# Mutations in an antibody Fv modelled against Helicobacter pylori jhp_0447

Target, the uncharacterized protein jhp_0447: MPSDLEKPTIIYPCVWDYRVIMTTNDTSVLKELLETYQRPFKLELKNTSKNAKFYSFNVSMEVSNEAERNEIFQKISQLEVVAHAL

Starting Fv: VH: EVQLVQSGAEVKKPGESLKISCKGSGYDFDKVIIGWVRQMPGKGLEWMGMIDFLDDDIRYSPSFQGQVTISADKSITTAYLQWSSLKASDTAMYYCARLDFDSGIHGFGPWGQGTLVTVSS VL: DIVMTQTPLSSPVTLGQPASISCRSSQSFPEKYAKKYFSWLQQRPGQPPRLLIYKVSNRFSGVPDRFSGSGAGTDFTLKISRVEAEDVGVYYCMQEFQGLATFGGGTKVEIK

Predicted structure:
């Protein structure tokens, strides 16, 4: 059984969706990071926790290959305002 | 005390459907991620996927995409793992685990007690 | 895809002696990233896994201080300074990445 038949293959370039849970609704730090890639992105608030401590955002952006997809994710995840990224 | 309580052991035949549950208590679920883990007899741990209770985002490990369905009922703080047609190779212990991103603990704990699923002819 | 390779597969230890478990990732992670998403689990015989160490080096509630974690990049280590009988079990490293988790293959700690 080839492993490729059991897993989806990602075709690049593609639009990738990151889920970013932030401790603030101020998106300036996140936008500044995304802007360094010099391409369009979409940023959408998905939900806010009941106590307004957490804000879930979706980030859509084209990624060129797996290495870039992973790099963007790691940089997002390292932001101080990001509690968790998916 | 934070606890995850899973549904009881199941004995099934190939081709039957199954839905097992993981009920949480003692916390606000809109800050919680529930993950599902398979442990085949005598083997290590395998991540199956997860659900984020804040925005209902569901992520599957590639090996399990299309093989199971993860879902939740937020009103009773319960996550589910579901098969539409069981195979003998689905025989395993299944665990749920919780991540609370408000806790300052960025790791999965606590864990449920496990649900043993046995699929045999 | 991330592969986490644990060594040794089995670690028989005399009571009171140290144990050291290594976890190597196929992908390097910056220190700030690993401090959010890397953990160690303990699974005692017949029990569910439990969180032992989170954020590379932080002990979870109720975990004795004989357990310590360290690491960065591709290499992470769990140490038990003095193994006790209750420490028998299988230890797993775990790395979360992009909403998925990858476990190491496990290291069985046992008393010889």
């Amino acid at each position: 059984m080839p492993s490729d038949l059991e897993k989806p293959t990602i075709i690049y370039p593609c639009v990738w969706d990151y889920r970013v849970i932030m401790t603030t609704n101020d998106t300036s730090v996140l936008k500044e990071l995304l802007e360094t890639y010099q391409r369009p992105f979409k940023l959408e608030l998905k939900n806010t926790s009941k106590n307004a401590k957490f804000y879930s955002f979706n980030v859509s952006m084209e990624v060129s290959n797996e290495a870039e997809r992973n790099e963007i994710f790691q940089k997002i995840s390292q932001l101080e305002v990001v509690a968790h990224a998916l | 005390e934070v606890q995850l309580v899973q549904s009881g052991a199941e004995v099934k035949k190939p081709g039957e459907s199954l839905k097992i549950s993981c009920k949480g208590s003692g916390y606000d679920f809109d800050k919680v991620i529930i993950g599902w883990v398979r442990q085949m007899p005598g083997k290590g741990l395998e991540w199956m996927g997860m659900i984020d209770f804040l925005d209902d985002d569901i992520r599957y490990s590639p090996s399990f995409q299309g093989q199971v369905t993860i879902s939740a009922d937020k009103s009773i703080t319960t996550a589910y793992l579901q098969w539409s047609s069981l195979k003998a190779s689905d025989t395993a212990m299944y665990y749920c685990a919780r991540l609370d991103f408000d806790s300052g603990i960025h790791g999965f704990g606590p864990w449920g007690q496990g649900t043993l699923v046995t699929v045999s002819s | 895809d991330i592969v986490m390779t644990q060594t040794p597969l089995s670690s028989p230890v005399t009571l009171g002696q140290p144990a050291s478990i290594s976890c190597r990732s196929s992908q390097s992670f910056p220190e700030k990233y690993a401090k959010k998403y890397f953990s160690w689990l303990q699974q005692r015989p017949g029990q569910p896994p439990r969180l032992l160490i989170y954020k590379v080096s932080n002990r979870f509630s109720g975990v004795p201080d004989r357990f310590s974690g360290s690491g960065a990049g591709t290499d992470f280590t769990l140490k038990i300074s003095r193994v006790e009988a209750e420490d028998v079990g299988v230890y797993y490293c775990m790395q979360e990445f992009q909403g998925l988790a990858t476990f190491g293959g496990g290291t069985k700690v046992e008393i010889k």

The site spans a target helix, carrying Phe73, Gln74 and Gln78, and a set of strands, carrying Trp16, Tyr18, Arg19, His84 and Leu86. The light chain covers the helix, while the heavy chain covers much of the strand surface and the loop from Ser49 to Phe54.

Numbering is sequential along each chain, and residues with no heavy-chain or light-chain label belong to the target. All structures and outcomes are computed predictions, untested by experiment. Each candidate is made from and compared with the current lead, initially the starting Fv.

## Heavy-chain Leu99 to Ile and light-chain Lys36 to Ile

Heavy-chain Leu99 rests against His84, and light-chain Lys36 hydrogen-bonds to the backbone of Ser77 and Val82. Replacing both with isoleucine is predicted to be neutral, and the starting Fv stays. The first isoleucine only grazes His84 and the second has no steady partner, suggesting that neither original contact is essential.

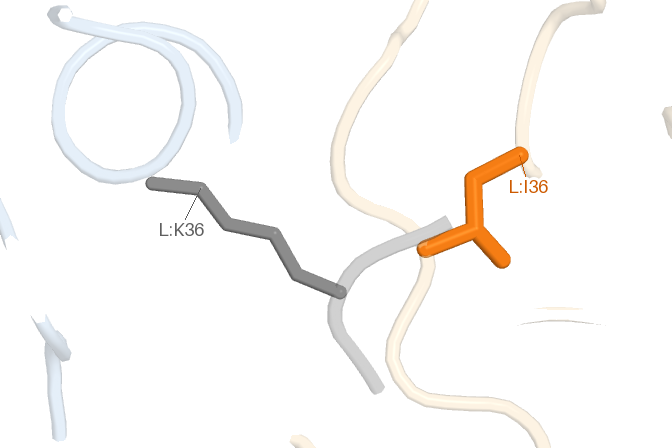
Light-chain Lys36 to Ile, with the old binder laid onto the new pose, the old side chain gray and the new one orange; target residues, blue in close-ups, are too distant to appear. In every panel, a dashed line is a polar contact in that particular model; the text counts only contacts that most of the models share.

## Light-chain Pro30 to Asp

This CDR-L1 proline lies against Gln78. Computed binding goes up with aspartate, and the candidate becomes the current lead. The new residue makes a backbone hydrogen bond to Gln74, a hydrogen bond to Gln78 and a salt bridge with Lys75. Proline has neither a backbone NH nor a polar side chain, so aspartate plausibly suits this polar helix face better.

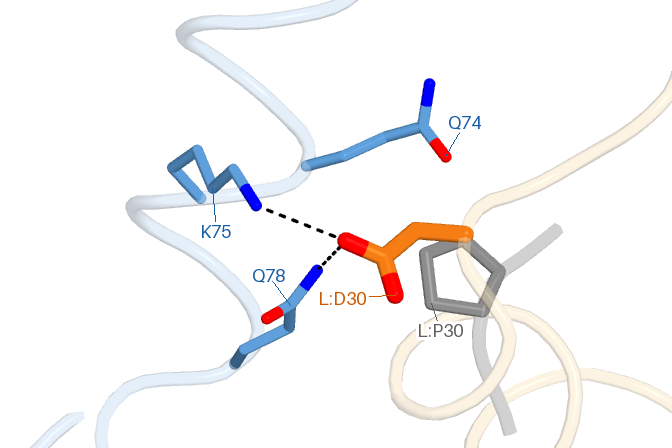
Light-chain Pro30 to Asp, with target Gln74, Lys75 and Gln78.

## Heavy-chain Asp52 to Ser and light-chain Gln98 to Met

Heavy-chain Asp52 makes only marginal contact with Ile21 and Leu86, while light-chain Gln98, in CDR-L3, hydrogen-bonds to Asn70 and touches Phe73. The candidate ranks higher, and both mutations are carried forward. Serine has no steady contact, but methionine settles among Trp16, Tyr18, Arg69 and Phe73. A flexible nonpolar side chain may suit this aromatic patch, and removing a charge near hydrophobic residues may also help. This candidate cannot separate the two effects.

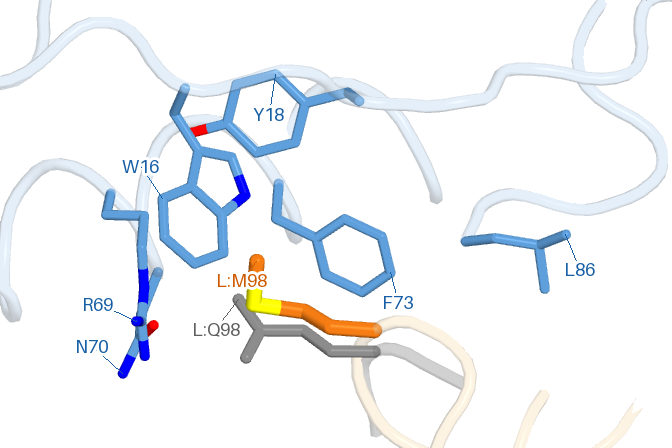
Light-chain Gln98 to Met, with target Trp16, Tyr18, Arg69, Asn70 and Phe73.

## Heavy-chain Lys31 to Tyr

This CDR-H1 lysine contacts Phe54. Tyrosine leaves computed binding about the same and is not kept. It retains Phe54, reaches Ser49 and hydrogen-bonds to Asn51, but losses elsewhere may offset these additions.

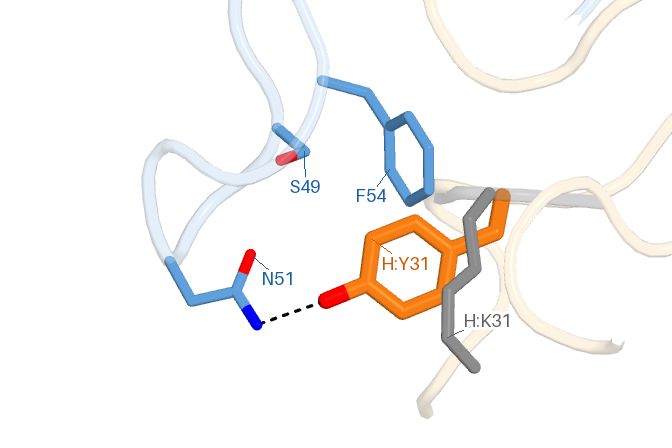
Heavy-chain Lys31 to Tyr, with target Ser49, Asn51 and Phe54.

## Heavy-chain Ile105 to Thr

This CDR-H3 isoleucine has no consistent target contact. The mutation is predicted to be neutral, so the current lead stands. Threonine also stays clear of the target, which probably explains the result.

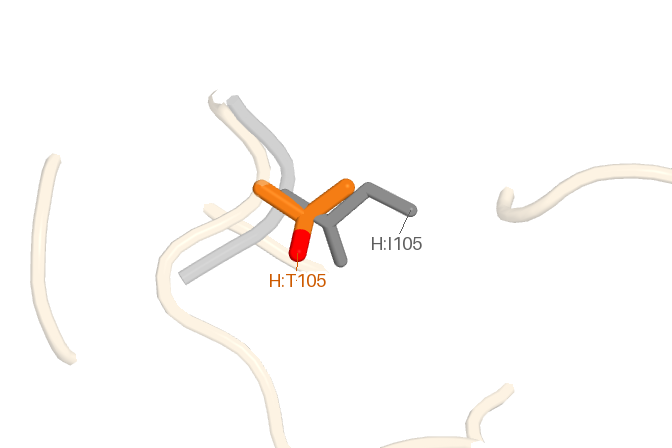
Heavy-chain Ile105 to Thr, with no target residue near enough to draw.

## Light-chain Tyr37 to Leu

In the current lead, this CDR-L1 tyrosine sits against His84. The leucine candidate ranks about level and is set aside. Leucine hardly reaches the histidine, so the aromatic contact appears dispensable.

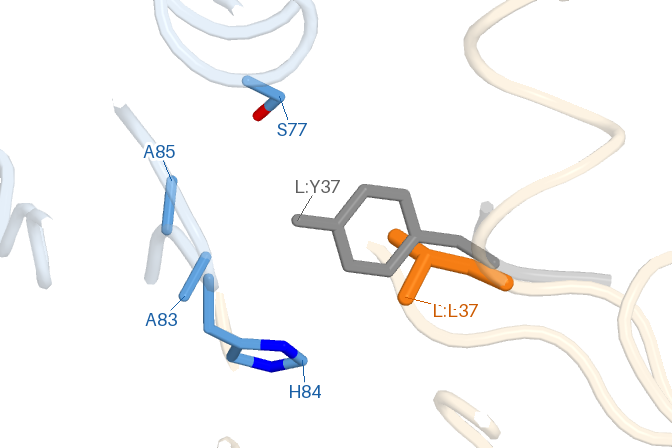
Light-chain Tyr37 to Leu, with target Ser77, Ala83, His84 and Ala85.

## Light-chain Tyr33 to Val and Gly99 to Asp

Light-chain Tyr33 lies across Phe73, Gln74 and Ser77, and light-chain Gly99 skims Leu86. Computed binding changes little, and neither mutation is retained. Valine touches Gln74 and Gln78, while aspartate meets Leu86. That added contact might compensate for reduced coverage of the helix.

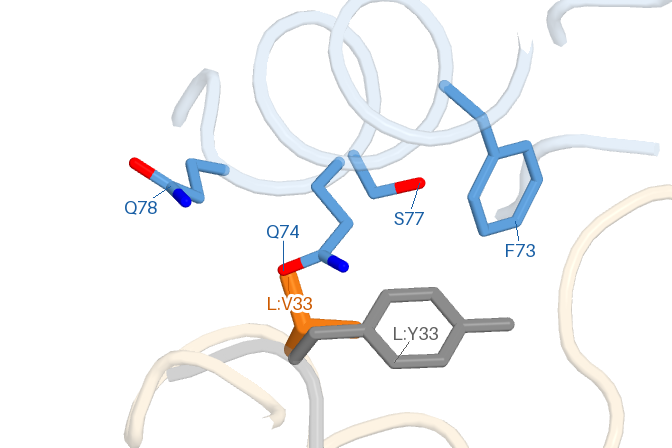
Light-chain Tyr33 to Val, with target Phe73, Gln74, Ser77 and Gln78.

## Heavy-chain Arg59 to Gln

This CDR-H2 arginine touches the target's terminal Leu86 and hydrogen-bonds to its backbone. Glutamine is predicted neither to strengthen nor to weaken binding, and arginine stays. The contact survives without the hydrogen bond, suggesting that the bond contributes little.

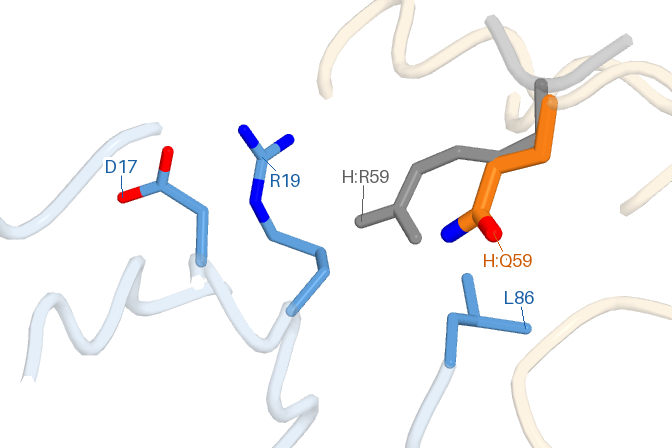
Heavy-chain Arg59 to Gln, with target Asp17, Arg19 and Leu86.

## Light-chain Asp30 to Pro and Met98 to Gln

Both mutations restore starting residues. Light-chain Asp30 hydrogen-bonds to Gln74 and Gln78, and light-chain Met98 occupies the aromatic patch. The candidate ranks about the same, leaving the current lead in place.

Proline makes only glancing contacts, while glutamine touches Phe73 and hydrogen-bonds to Arg69 and Asn70. These bonds, with a new one from heavy-chain His106 to His84, may compensate. Since this candidate differs from the start only by heavy-chain Ser52, that serine may matter more than its contacts suggest, and the value of the two light-chain residues is less certain.

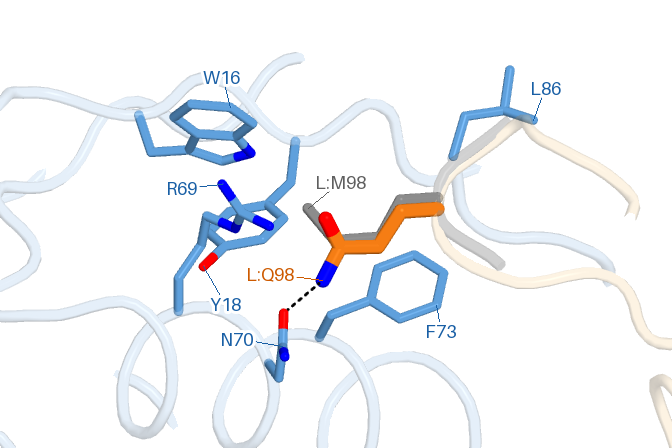
Light-chain Met98 to Gln, with target Trp16, Tyr18, Arg69, Asn70 and Phe73.

## Heavy-chain Ile105 to Thr and light-chain Lys32 to Gly

Heavy-chain Ile105 lacks a steady partner, and light-chain Lys32, in CDR-L1, leans on Gln78. Together the mutations are predicted to strengthen binding slightly, and the candidate becomes the current lead. Threonine remains out of contact, glycine scarcely meets Gln78, and light-chain Asp1 gains a salt bridge with Lys7.

Threonine alone is predicted to be neutral, which points to the glycine or the combination. Added loop flexibility is a possible cause, but the local contacts do not explain the gain.

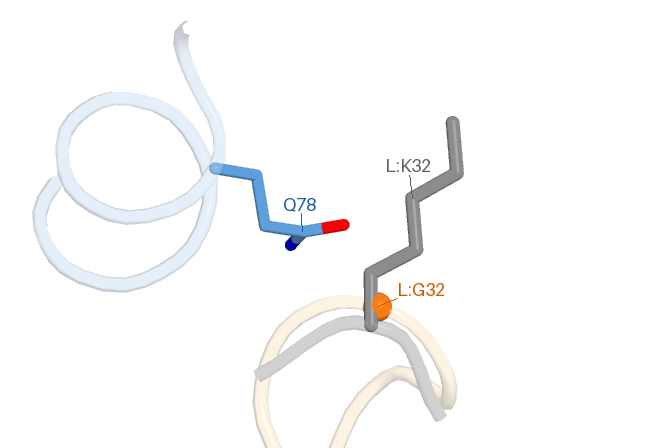
Light-chain Lys32 to Gly, with target Gln78.

## Heavy-chain Phe53 to Met and light-chain Met98 to Gln

Heavy-chain Phe53, in CDR-H2, makes no lasting target contact, whereas light-chain Met98 touches Trp16, Tyr18, Arg69 and Phe73. Computed binding goes down, and the candidate is dropped.

The heavy-chain methionine likewise finds no partner. Glutamine hydrogen-bonds to Asn70 and touches Phe73 and Leu86, but gives up Trp16 and Tyr18, and salt bridges to Lys53 and Lys7 disappear elsewhere. Lost aromatic packing may contribute, yet the same glutamine is tolerated in the earlier double reversion. Removing a phenylalanine that may support its own loop is therefore also a plausible cause.

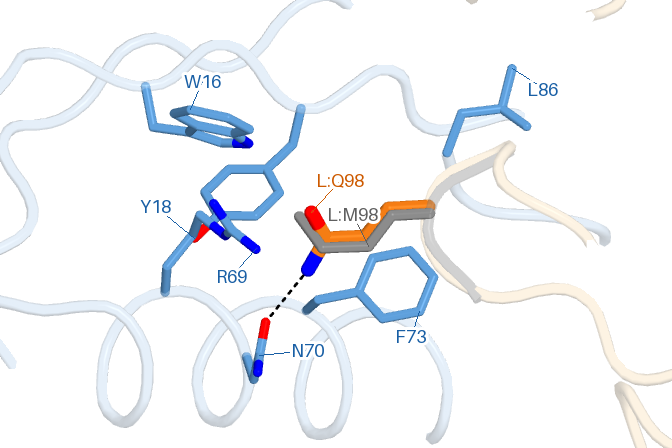
Light-chain Met98 to Gln, with target Trp16, Tyr18, Asn70, Phe73 and Leu86.

## Heavy-chain Asp28 to Glu

This CDR-H1 aspartate forms a salt bridge with Lys50. Lengthening it is predicted to be neutral, and the mutation is not adopted. Glutamate loses the bridge and only brushes Asn51, so this ion pair probably adds little.

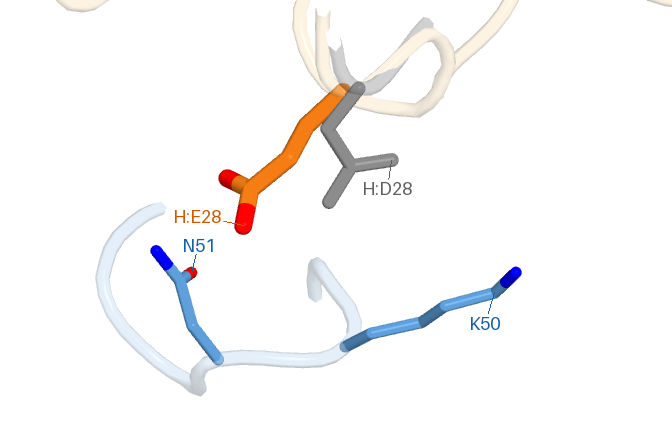
Heavy-chain Asp28 to Glu, with target Lys50 and Asn51.

## Heavy-chain Met50 to Leu and light-chain Lys36 to Thr

Heavy-chain Met50 contacts Leu86, and light-chain Lys36 bonds to the backbone of Ser77 and Val82. The candidate ranks alongside the current lead without replacing it. Leucine preserves the nonpolar contact, while threonine has no steady partner. As with isoleucine at this position, the lysine's hydrogen bonds seem expendable.

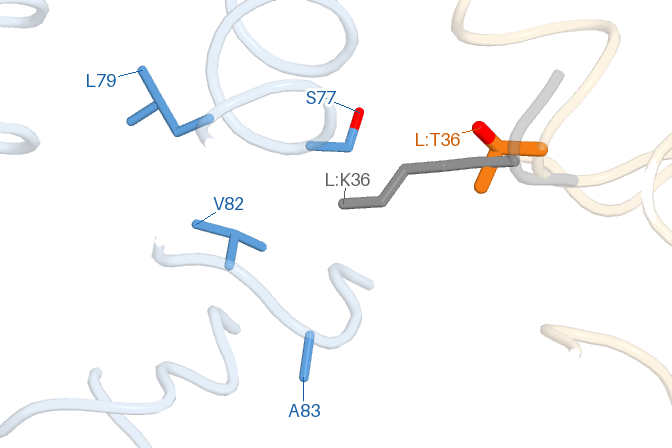
Light-chain Lys36 to Thr, with target Ser77, Leu79, Val82 and Ala83.

## Heavy-chain Lys31 to Tyr and Asp102 to Gly

Both original residues touch Phe54, and the CDR-H3 aspartate also pairs with Lys53. Computed binding holds steady, and the current lead is unchanged. Tyrosine contacts Ser49 and Phe54 and again hydrogen-bonds to Asn51, while glycine loses the salt bridge and most of the Phe54 contact. Given the similar result for tyrosine alone, the aspartate appears to contribute little.

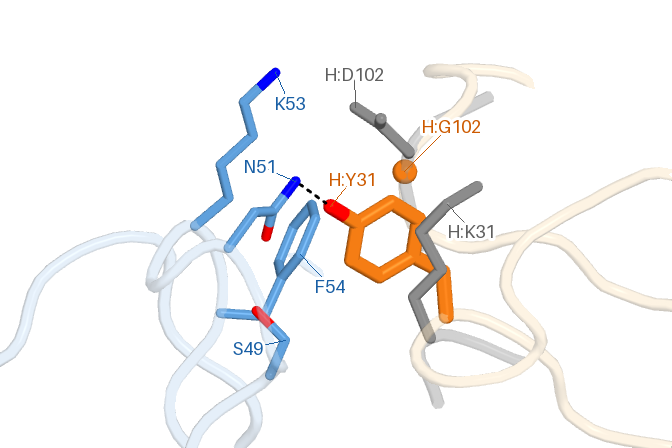
Heavy-chain Lys31 to Tyr and Asp102 to Gly, with target Ser49, Asn51, Lys53 and Phe54.

## Light-chain Tyr33 to Phe

This tyrosine now covers Phe73, Gln74, Ser77 and Gln78. Removing its hydroxyl is predicted to be neutral, and tyrosine is retained. Phenylalanine covers the same residues and adds a backbone hydrogen bond to Gln78, suggesting that the ring suffices for this packing.

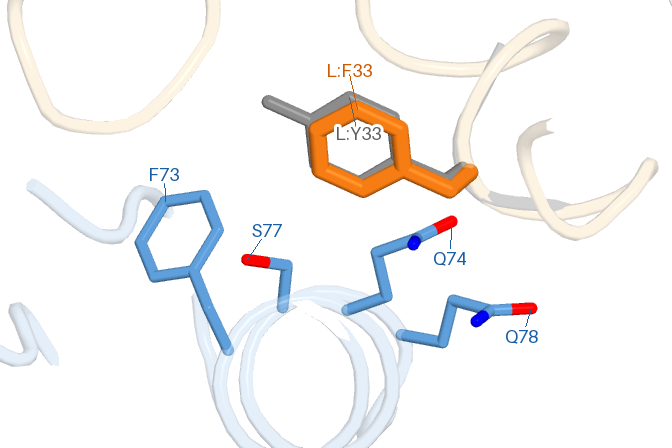
Light-chain Tyr33 to Phe, with target Phe73, Gln74, Ser77 and Gln78.

## Heavy-chain Lys31 to Val and Asp102 to Leu

The two charged residues lie against Phe54, with the aspartate bridging to Lys53. The nonpolar pair ranks no higher or lower and is not carried forward. Both new side chains keep contact with Phe54, and losing the salt bridge again has no evident cost.

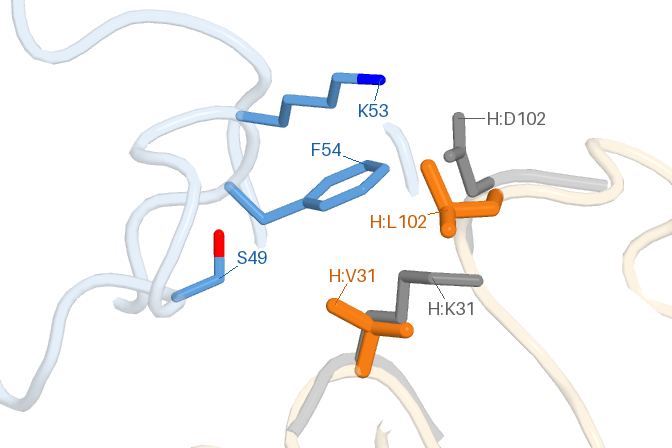
Heavy-chain Lys31 to Val and Asp102 to Leu, with target Ser49, Lys53 and Phe54.

## The final design and what the predictions favor

Best design overall: VH: EVQLVQSGAEVKKPGESLKISCKGSGYDFDKVIIGWVRQMPGKGLEWMGMISFLDDDIRYSPSFQGQVTISADKSITTAYLQWSSLKASDTAMYYCARLDFDSGTHGFGPWGQGTLVTVSS VL: DIVMTQTPLSSPVTLGQPASISCRSSQSFDEGYAKKYFSWLQQRPGQPPRLLIYKVSNRFSGVPDRFSGSGAGTDFTLKISRVEAEDVGVYYCMQEFMGLATFGGGTKVEIK

It carries heavy-chain Asp52 to Ser and Ile105 to Thr, with light-chain Pro30 to Asp, Lys32 to Gly and Gln98 to Met. It ranks far higher than the start, and its interface is predicted with confidence.

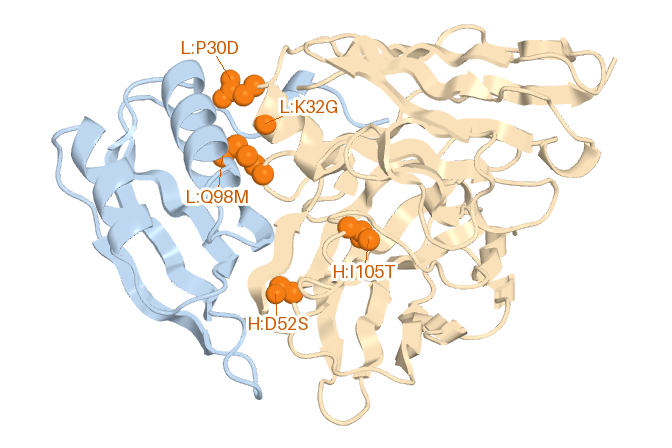
The final complex, with the target pale blue, the binder pale orange and side chains that differ from the start as orange spheres.

The predictions favor a hydrogen-bonding aspartate at light-chain position 30, beside Gln74 and Gln78. They also favor nonpolar methionine at light-chain position 98, against Trp16, Tyr18 and Phe73, together with small, uncharged serine at heavy-chain position 52. The neutral double reversion leaves their individual shares uncertain. Light-chain Gly32 with heavy-chain Thr105 adds a slight predicted benefit.

The modelled interface also rests on light-chain Phe97 against the helix, heavy-chain Leu54 and Phe101 around Ile21, and acidic heavy-chain Asp55 and Asp57 at Arg19. These positions are never mutated, so the case for keeping their chemistry comes from contacts alone.

Extra contacts from heavy-chain position 31 bring no predicted gain, and the salt bridges to Lys50 and Lys53 appear optional. The change to avoid is replacing heavy-chain Phe53 with methionine together with light-chain Met98 with glutamine, the only combination predicted to be deleterious.